Q: The target is the small ribosomal subunit protein eS6 from Halosegnis: MADFQIVVGDPSDGMTYQLEIDGQDANRFIGRSLGDEVDGEAIGLSGATLELTGGSDTAGRPMRSDVRGPNTESILVTGGTGYNPERDGERRRVTVRGAEVSDETRQINVKVTGDDTDVAAVLGDEESDDE

The starting design is an 80-residue minibinder: RRRVRAVPPVDLSSPELLERLYREAAAAERGDRAAERRLREFLRRHPAASSPLGNYIIDHPPEEAGVDVERQFAVLARLQ

Backbone model:
Amino acid sequence: MADFQIVVGDPSDGMTYQLEIDGQDANRFIGRSLGDEVDGEAIGLSGATLELTGGSDTAGRPMRSDVRGPNTESILVTGGTGYNPERDGERRRVTVRGAEVSDETRQINVKVTGDDTDVAAVLGDEESDDE
Amino acid sequence: RRRVRAVPPVDLSSPELLERLYREAAAAERGDRAAERRLREFLRRHPAASSPLGNYIIDHPPEEAGVDVERQFAVLARLQ
Repeated sequence: MADFQIVVGDPSDGMTYQLEIDGQDANRFIGRSLGDEVDGEAIGLSGATLELTGGSDTAGRPMRSDVRGPNTESILVTGGTGYNPERDGERRRVTVRGAEVSDETRQINVKVTGDDTDVAAVLGDEESDDE
Repeated sequence: RRRVRAVPPVDLSSPELLERLYREAAAAERGDRAAERRLREFLRRHPAASSPLGNYIIDHPPEEAGVDVERQFAVLARLQ
């Protein structure tokens, strides 16, 4: 069963909200990649759209938009060690997570896009009213 | 079912902030428990920082720390 932490950014005021979702709501994110959009209904924001901006897997590996698919890949990174500039041996390999959400994903970062939805009114305490 | 939490805004695009968090993660990886507690508390209050910090670690590993990036990911996974 997928169980994600969704971290929602509201660009209009810079506020951030955290949800934990599972079940059918979480399944709406499976198969989507960084840069894709998900209907805001998945987190109670009917009429809004969420853009996936980042995330990480259960081992802490960040998701990278330049790595397609849900699998991990080894990428070369320049280490920034600087002191020995004549050697390319300063590069190293880092295993990162691909851009596609899967059941190995732990956290997904989204931003609300393209409307006037009052995110604070909906996500601040809105879902606790019935509980 | 869901926990919703409004958190105070911080500038997660700030290289200065990300560098400070990175130094905390590096210290935590080396066993500094006070640094780990500070980082844990920060990430608890600002969960959006975890992904940008992870990408910062990939792109800016500090030479002086002698830090293993994959071990820093493990620190972040423990703290999520």

Where do they meet?

A: A short binder strand pairs with the target strand at T16 to Q18. The binder's third and fourth helices cover the target's A59 to R64 loop and nearby V94 and V96. All structures here are computed, and every statement about binding rests on a prediction, not a measurement.

Q: Each step makes swaps in the parent, the best design so far. What does E70->D do in the fourth helix?

A: Predicted binding is about the same, so the parent stays. E70 only grazes target T95, and the shorter aspartate has no steady contact, so there seems little to lose.

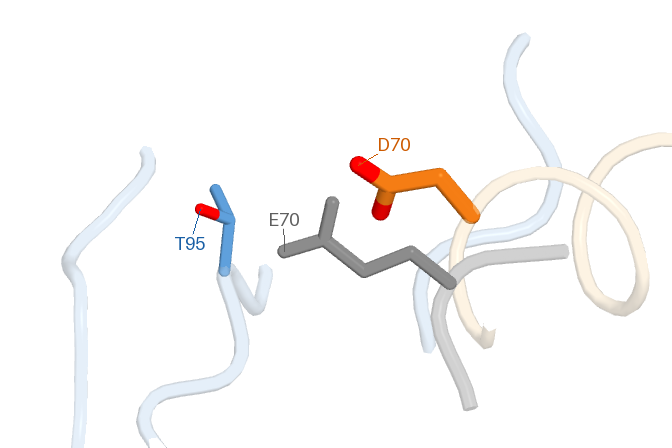
E70->D near target T95, with the old side chain gray, the new one orange and target residues blue. Here and below, any dashes link polar atoms that lie close in one sampled model; the text follows the consensus of the predictions, so the two can differ.

Q: And P47->I, in the third helix?

A: That is a large predicted loss, and it is dropped. The proline rests against target V7 and Q18, whereas the isoleucine variant cannot be placed reliably. Proline's compact ring or its backbone constraint may matter here.

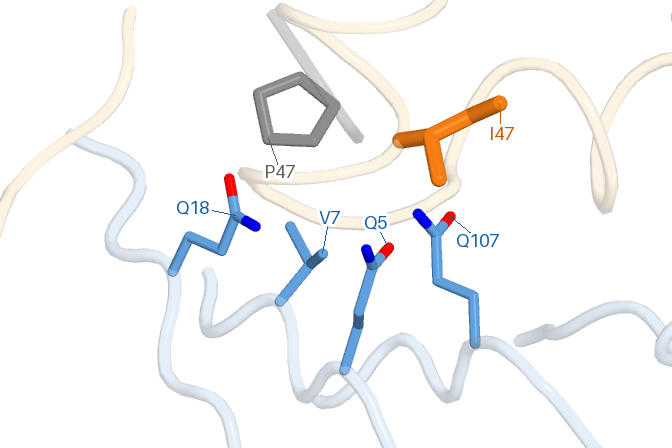
P47->I overlaid on the parent's pose, by target Q5, V7, Q18 and Q107.

Q: What about F73->Y, in the fourth helix?

A: Predicted binding is weaker, so F73 remains. It lies against target G60, R61, P62 and V94. Tyrosine's added hydroxyl may not fit there, though this variant's placement is too uncertain to tell.

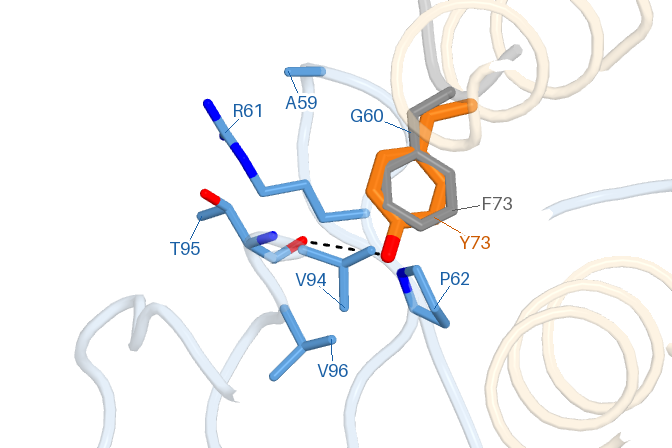
F73->Y beside target A59 to P62 and V94 to V96.

Q: How does N55->Y fare in the third helix?

A: The predicted effect is negative, and N55 stays. Asparagine only brushes target P62, M63 and R64, while tyrosine packs against them and hydrogen-bonds to the M63 backbone. Binder P47 loses target V7, but other hydrogen bonds appear, so the contacts do not clearly explain the loss.

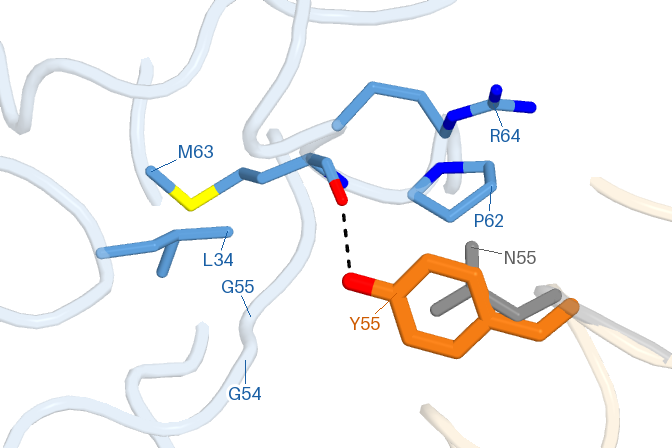
N55->Y with target P62, M63 and R64.

Q: What of E63->H/F73->H, in a loop and the fourth helix?

A: Predicted binding hardly moves, and the parent stands. H63 gives up glutamate's contact with target T81. H73 keeps target G60 and P62 but loses R61 and V94, while binder I58 shifts from target V96 to V94. A smaller ring seems tolerable, at least in this pair.

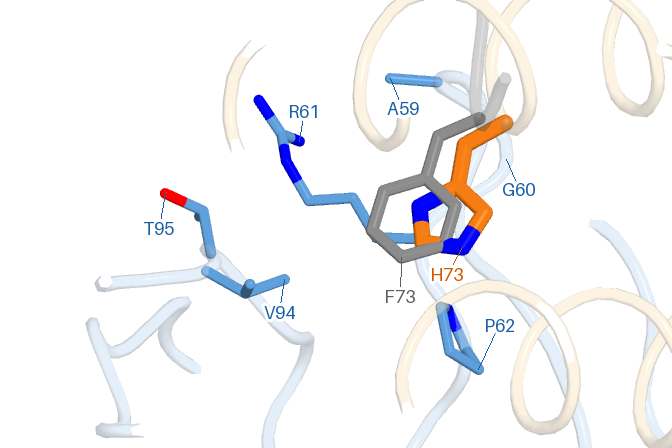
F73->H beside target G60, R61, P62 and V94.

Q: And P47->E/F73->D?

A: The pair brings a large predicted loss and is discarded. No trustworthy pose emerges. Acids replace the rings that lay on target V7 and Q18 and around target P62, and burying charge is usually costly, but neither swap can be blamed alone.

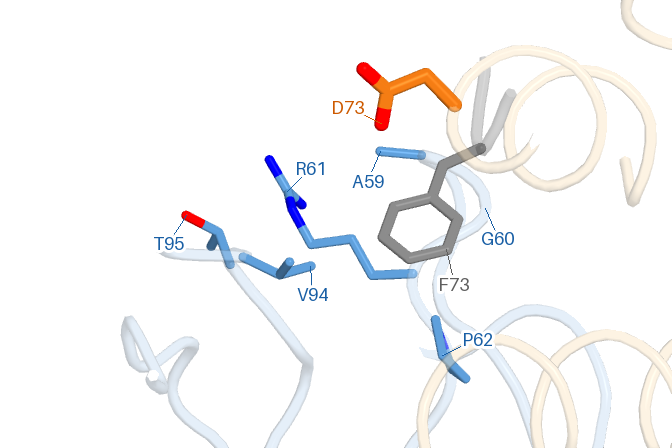
F73->D overlaid on the parent's pose, by target A59 to P62, V94 and T95.

Q: What does A77->V do in the fourth helix?

A: It weakens predicted binding, so alanine stays. Both residues touch target A59, but with valine, binder P61 and E63 lose target R92 and T81. The branched side chain may nudge the binder out of position.

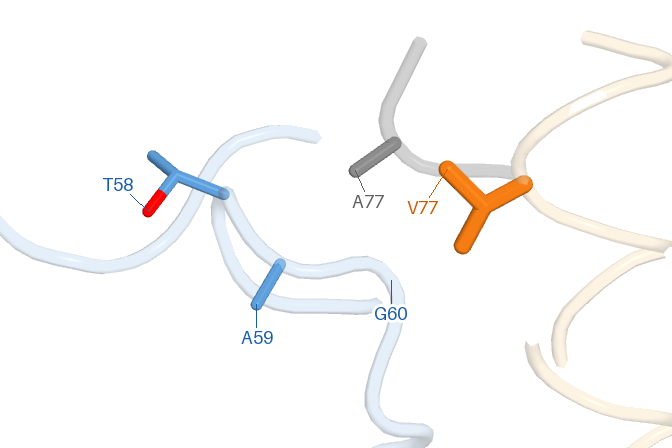
A77->V beside target T58, A59 and G60.

Q: And A77->G?

A: The predicted effect is neutral, leaving the parent unchanged. Glycine merely skims target T58 to G60, while binder R2 gains a salt bridge to target D25 and binder Q80 a hydrogen bond to the target's D57 backbone. This spot apparently accepts less bulk more readily than more.

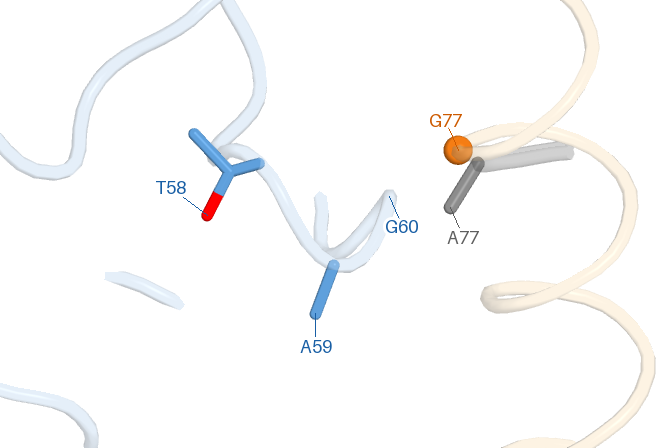
A77->G beside target T58, A59 and G60.

Q: How about R1->Q, at the N-terminus?

A: There is no clear predicted change, and it is not kept. Arginine scarcely reaches target E20. Glutamine packs against it, while binder V7 loses its packing on target T16. The positive charge seems dispensable.

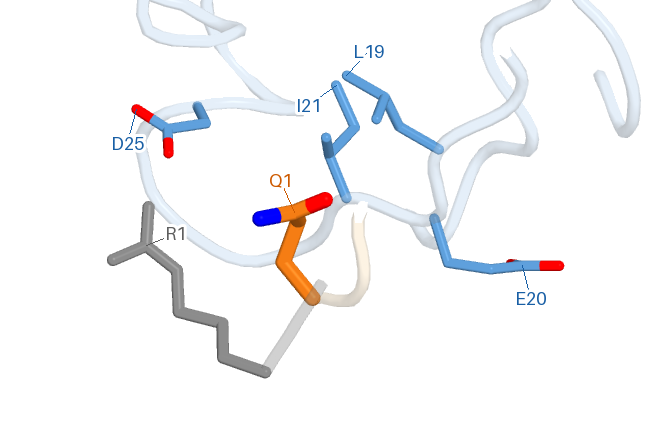
R1->Q near target L19, E20, I21 and D25.

Q: What happens with V7->F, in the binder's strand?

A: It gives a predicted gain and becomes the parent. The backbone hydrogen bond to target T16 persists, while side-chain packing moves from T16 to target Q18. The larger ring plausibly covers more of the neighboring strand.

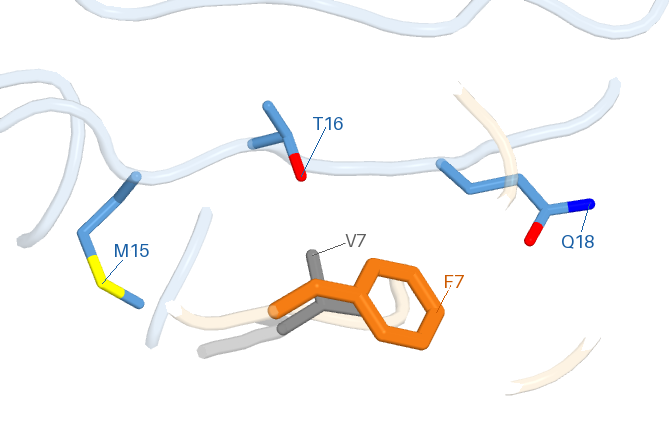
V7->F alongside target M15, T16 and Q18.

Q: And N55->L?

A: Predicted binding stays level, so N55 is retained. In this parent, asparagine packs on target P62 and hydrogen-bonds to target R64. Leucine keeps only the packing, while binder D59 gains a backbone hydrogen bond to target G80. The bond from N55 appears inessential.

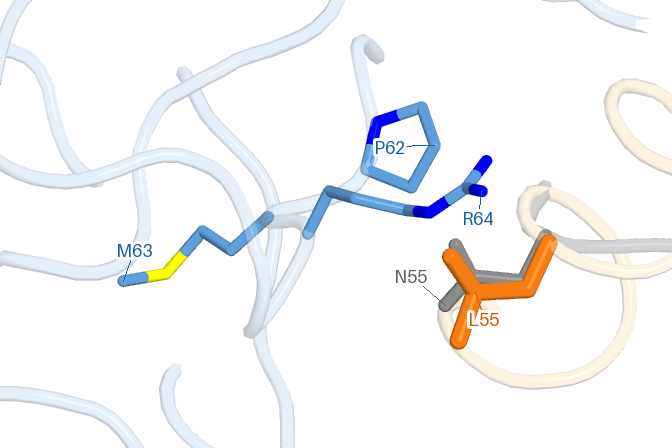
N55->L with target P62, M63 and R64.

Q: What about P9->M/E63->G, both in loops?

A: Predicted binding is stronger, and both swaps carry forward. P9 touches only target G14. Methionine spreads across target G9, D10, G14 and M15, and its backbone, which has the amide hydrogen proline lacks, bonds to G14. E63 only grazes target N84, and glycine has no steady partner. The contacts point to M9, but the pair leaves the credit unsettled.

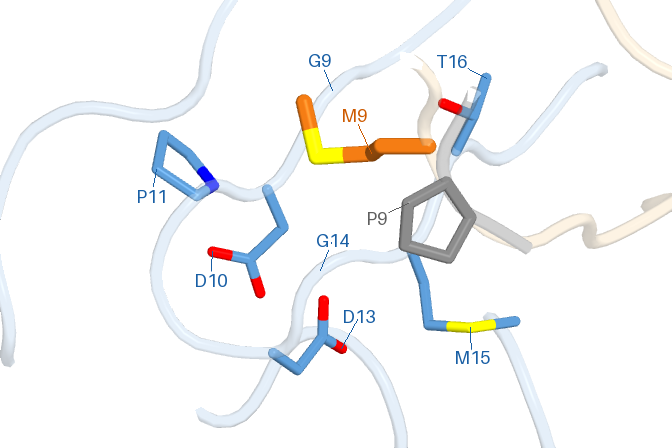
P9->M beside target G9 to P11 and D13 to T16.

Q: And M9->F/P61->I, also in loops?

A: The result is a predicted loss, so neither is kept. F9 retains the bond and packing with target G14 but loses G9, D10 and M15. I61 gives up proline's contact with target G79. A rigid ring may follow this surface less well than methionine, though either swap could be responsible.

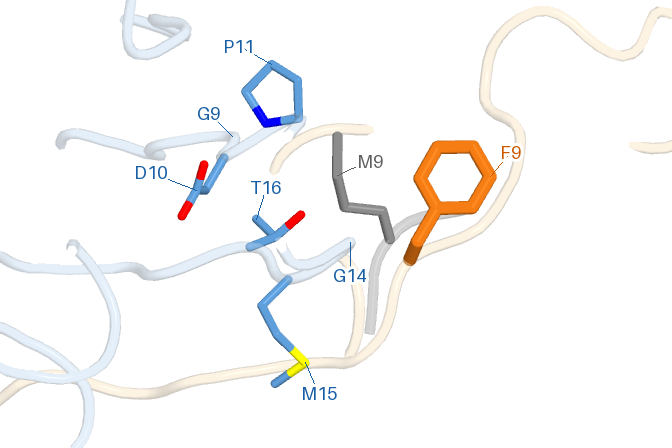
M9->F beside target G9 to P11 and G14 to T16.

Q: What does Q80->W do at the C-terminus?

A: Its predicted effect is negative, and Q80 stays. Glutamine hydrogen-bonds to target S56 and the D57 backbone and touches R106. Tryptophan packs on target S56, G60 and R106 without those bonds, suggesting that bulk cannot replace them.

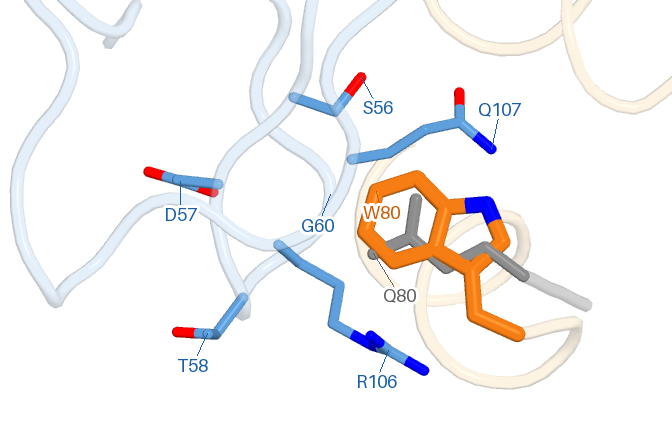
Q80->W among target S56 to T58, G60, R106 and Q107.

Q: How does R3->K fare, near the N-terminus?

A: Predicted binding is essentially unchanged, and the parent stays. Arginine only brushes target Q18, L19 and E126. Lysine touches target S128 and forms a salt bridge with D130. That acidic tail is probably mobile, which could make such pairing worth little.

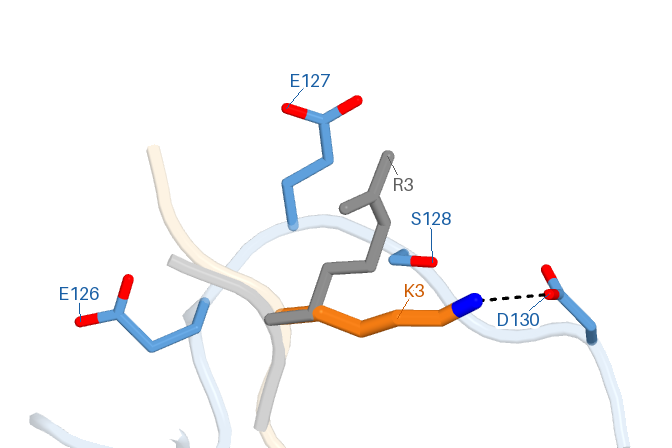
R3->K near target E126, E127, S128 and D130.

Q: And A28->V, in the first helix?

A: Predicted binding strengthens, making this the new parent. Neither residue steadily touches the target. However, binder Y22, R23 and A26 now pack on target Y83, while binder P61 loses target G79. Valine may act indirectly, by changing how the helix sits.

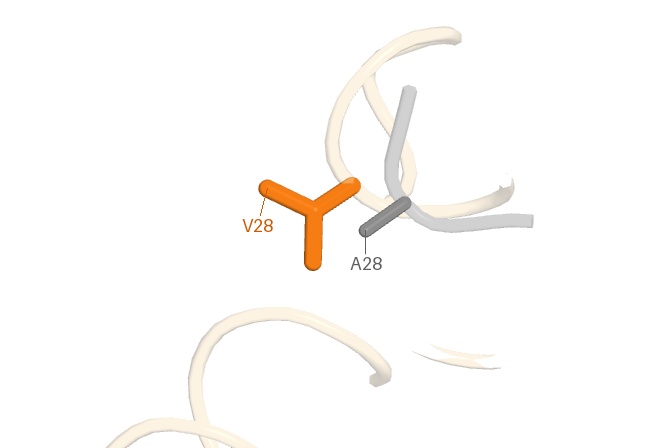
A28->V, with no target residue close enough to be drawn.

Q: Which design is best overall?

A: The one carrying V7->F/P9->M/A28->V/E63->G, which has a confidently modelled interface and a large predicted gain over the start: RRRVRAFPMVDLSSPELLERLYREAAAVERGDRAAERRLREFLRRHPAASSPLGNYIIDHPPGEAGVDVERQFAVLARLQ

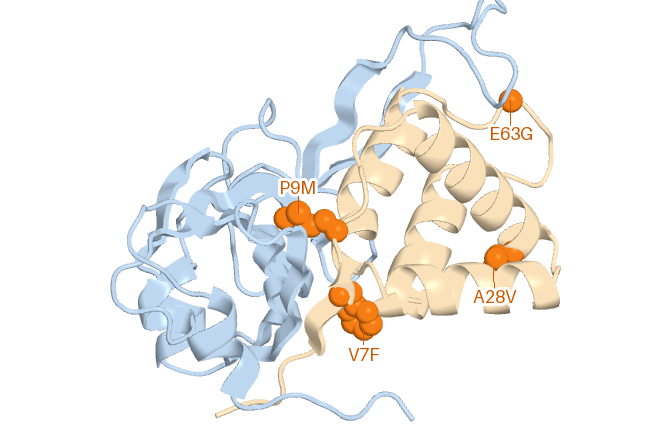
The whole final complex, with the target pale blue, the binder pale orange and side chains that differ from the start as orange spheres.

Q: What does this target want from a binder?

A: The predictions favor a strand that pairs with target T16 and Q18, with phenylalanine at binder position 7. They also favor methionine at 9, over target G9, D10, G14 and M15, though it is only seen together with glycine at 63. Valine at 28 is favored and accompanies first-helix packing on target Y83.

On the other helices, they favor proline at 47 against target V7 and Q18, phenylalanine or possibly histidine at 73 against target G60 and P62, and alanine or glycine at 77. Binder I58 on target P62, V94 and V96, and binder D59 paired with target R64, also carry the modelled interface but are never varied. At 80, hydrogen-bonding glutamine is preferred.

They disfavor isoleucine at 47, acids at 47 and 73 together, tyrosine at 55 or 73, valine at 77, tryptophan at 80, and phenylalanine at 9 combined with isoleucine at 61. Extra contacts alone do not ensure a predicted gain.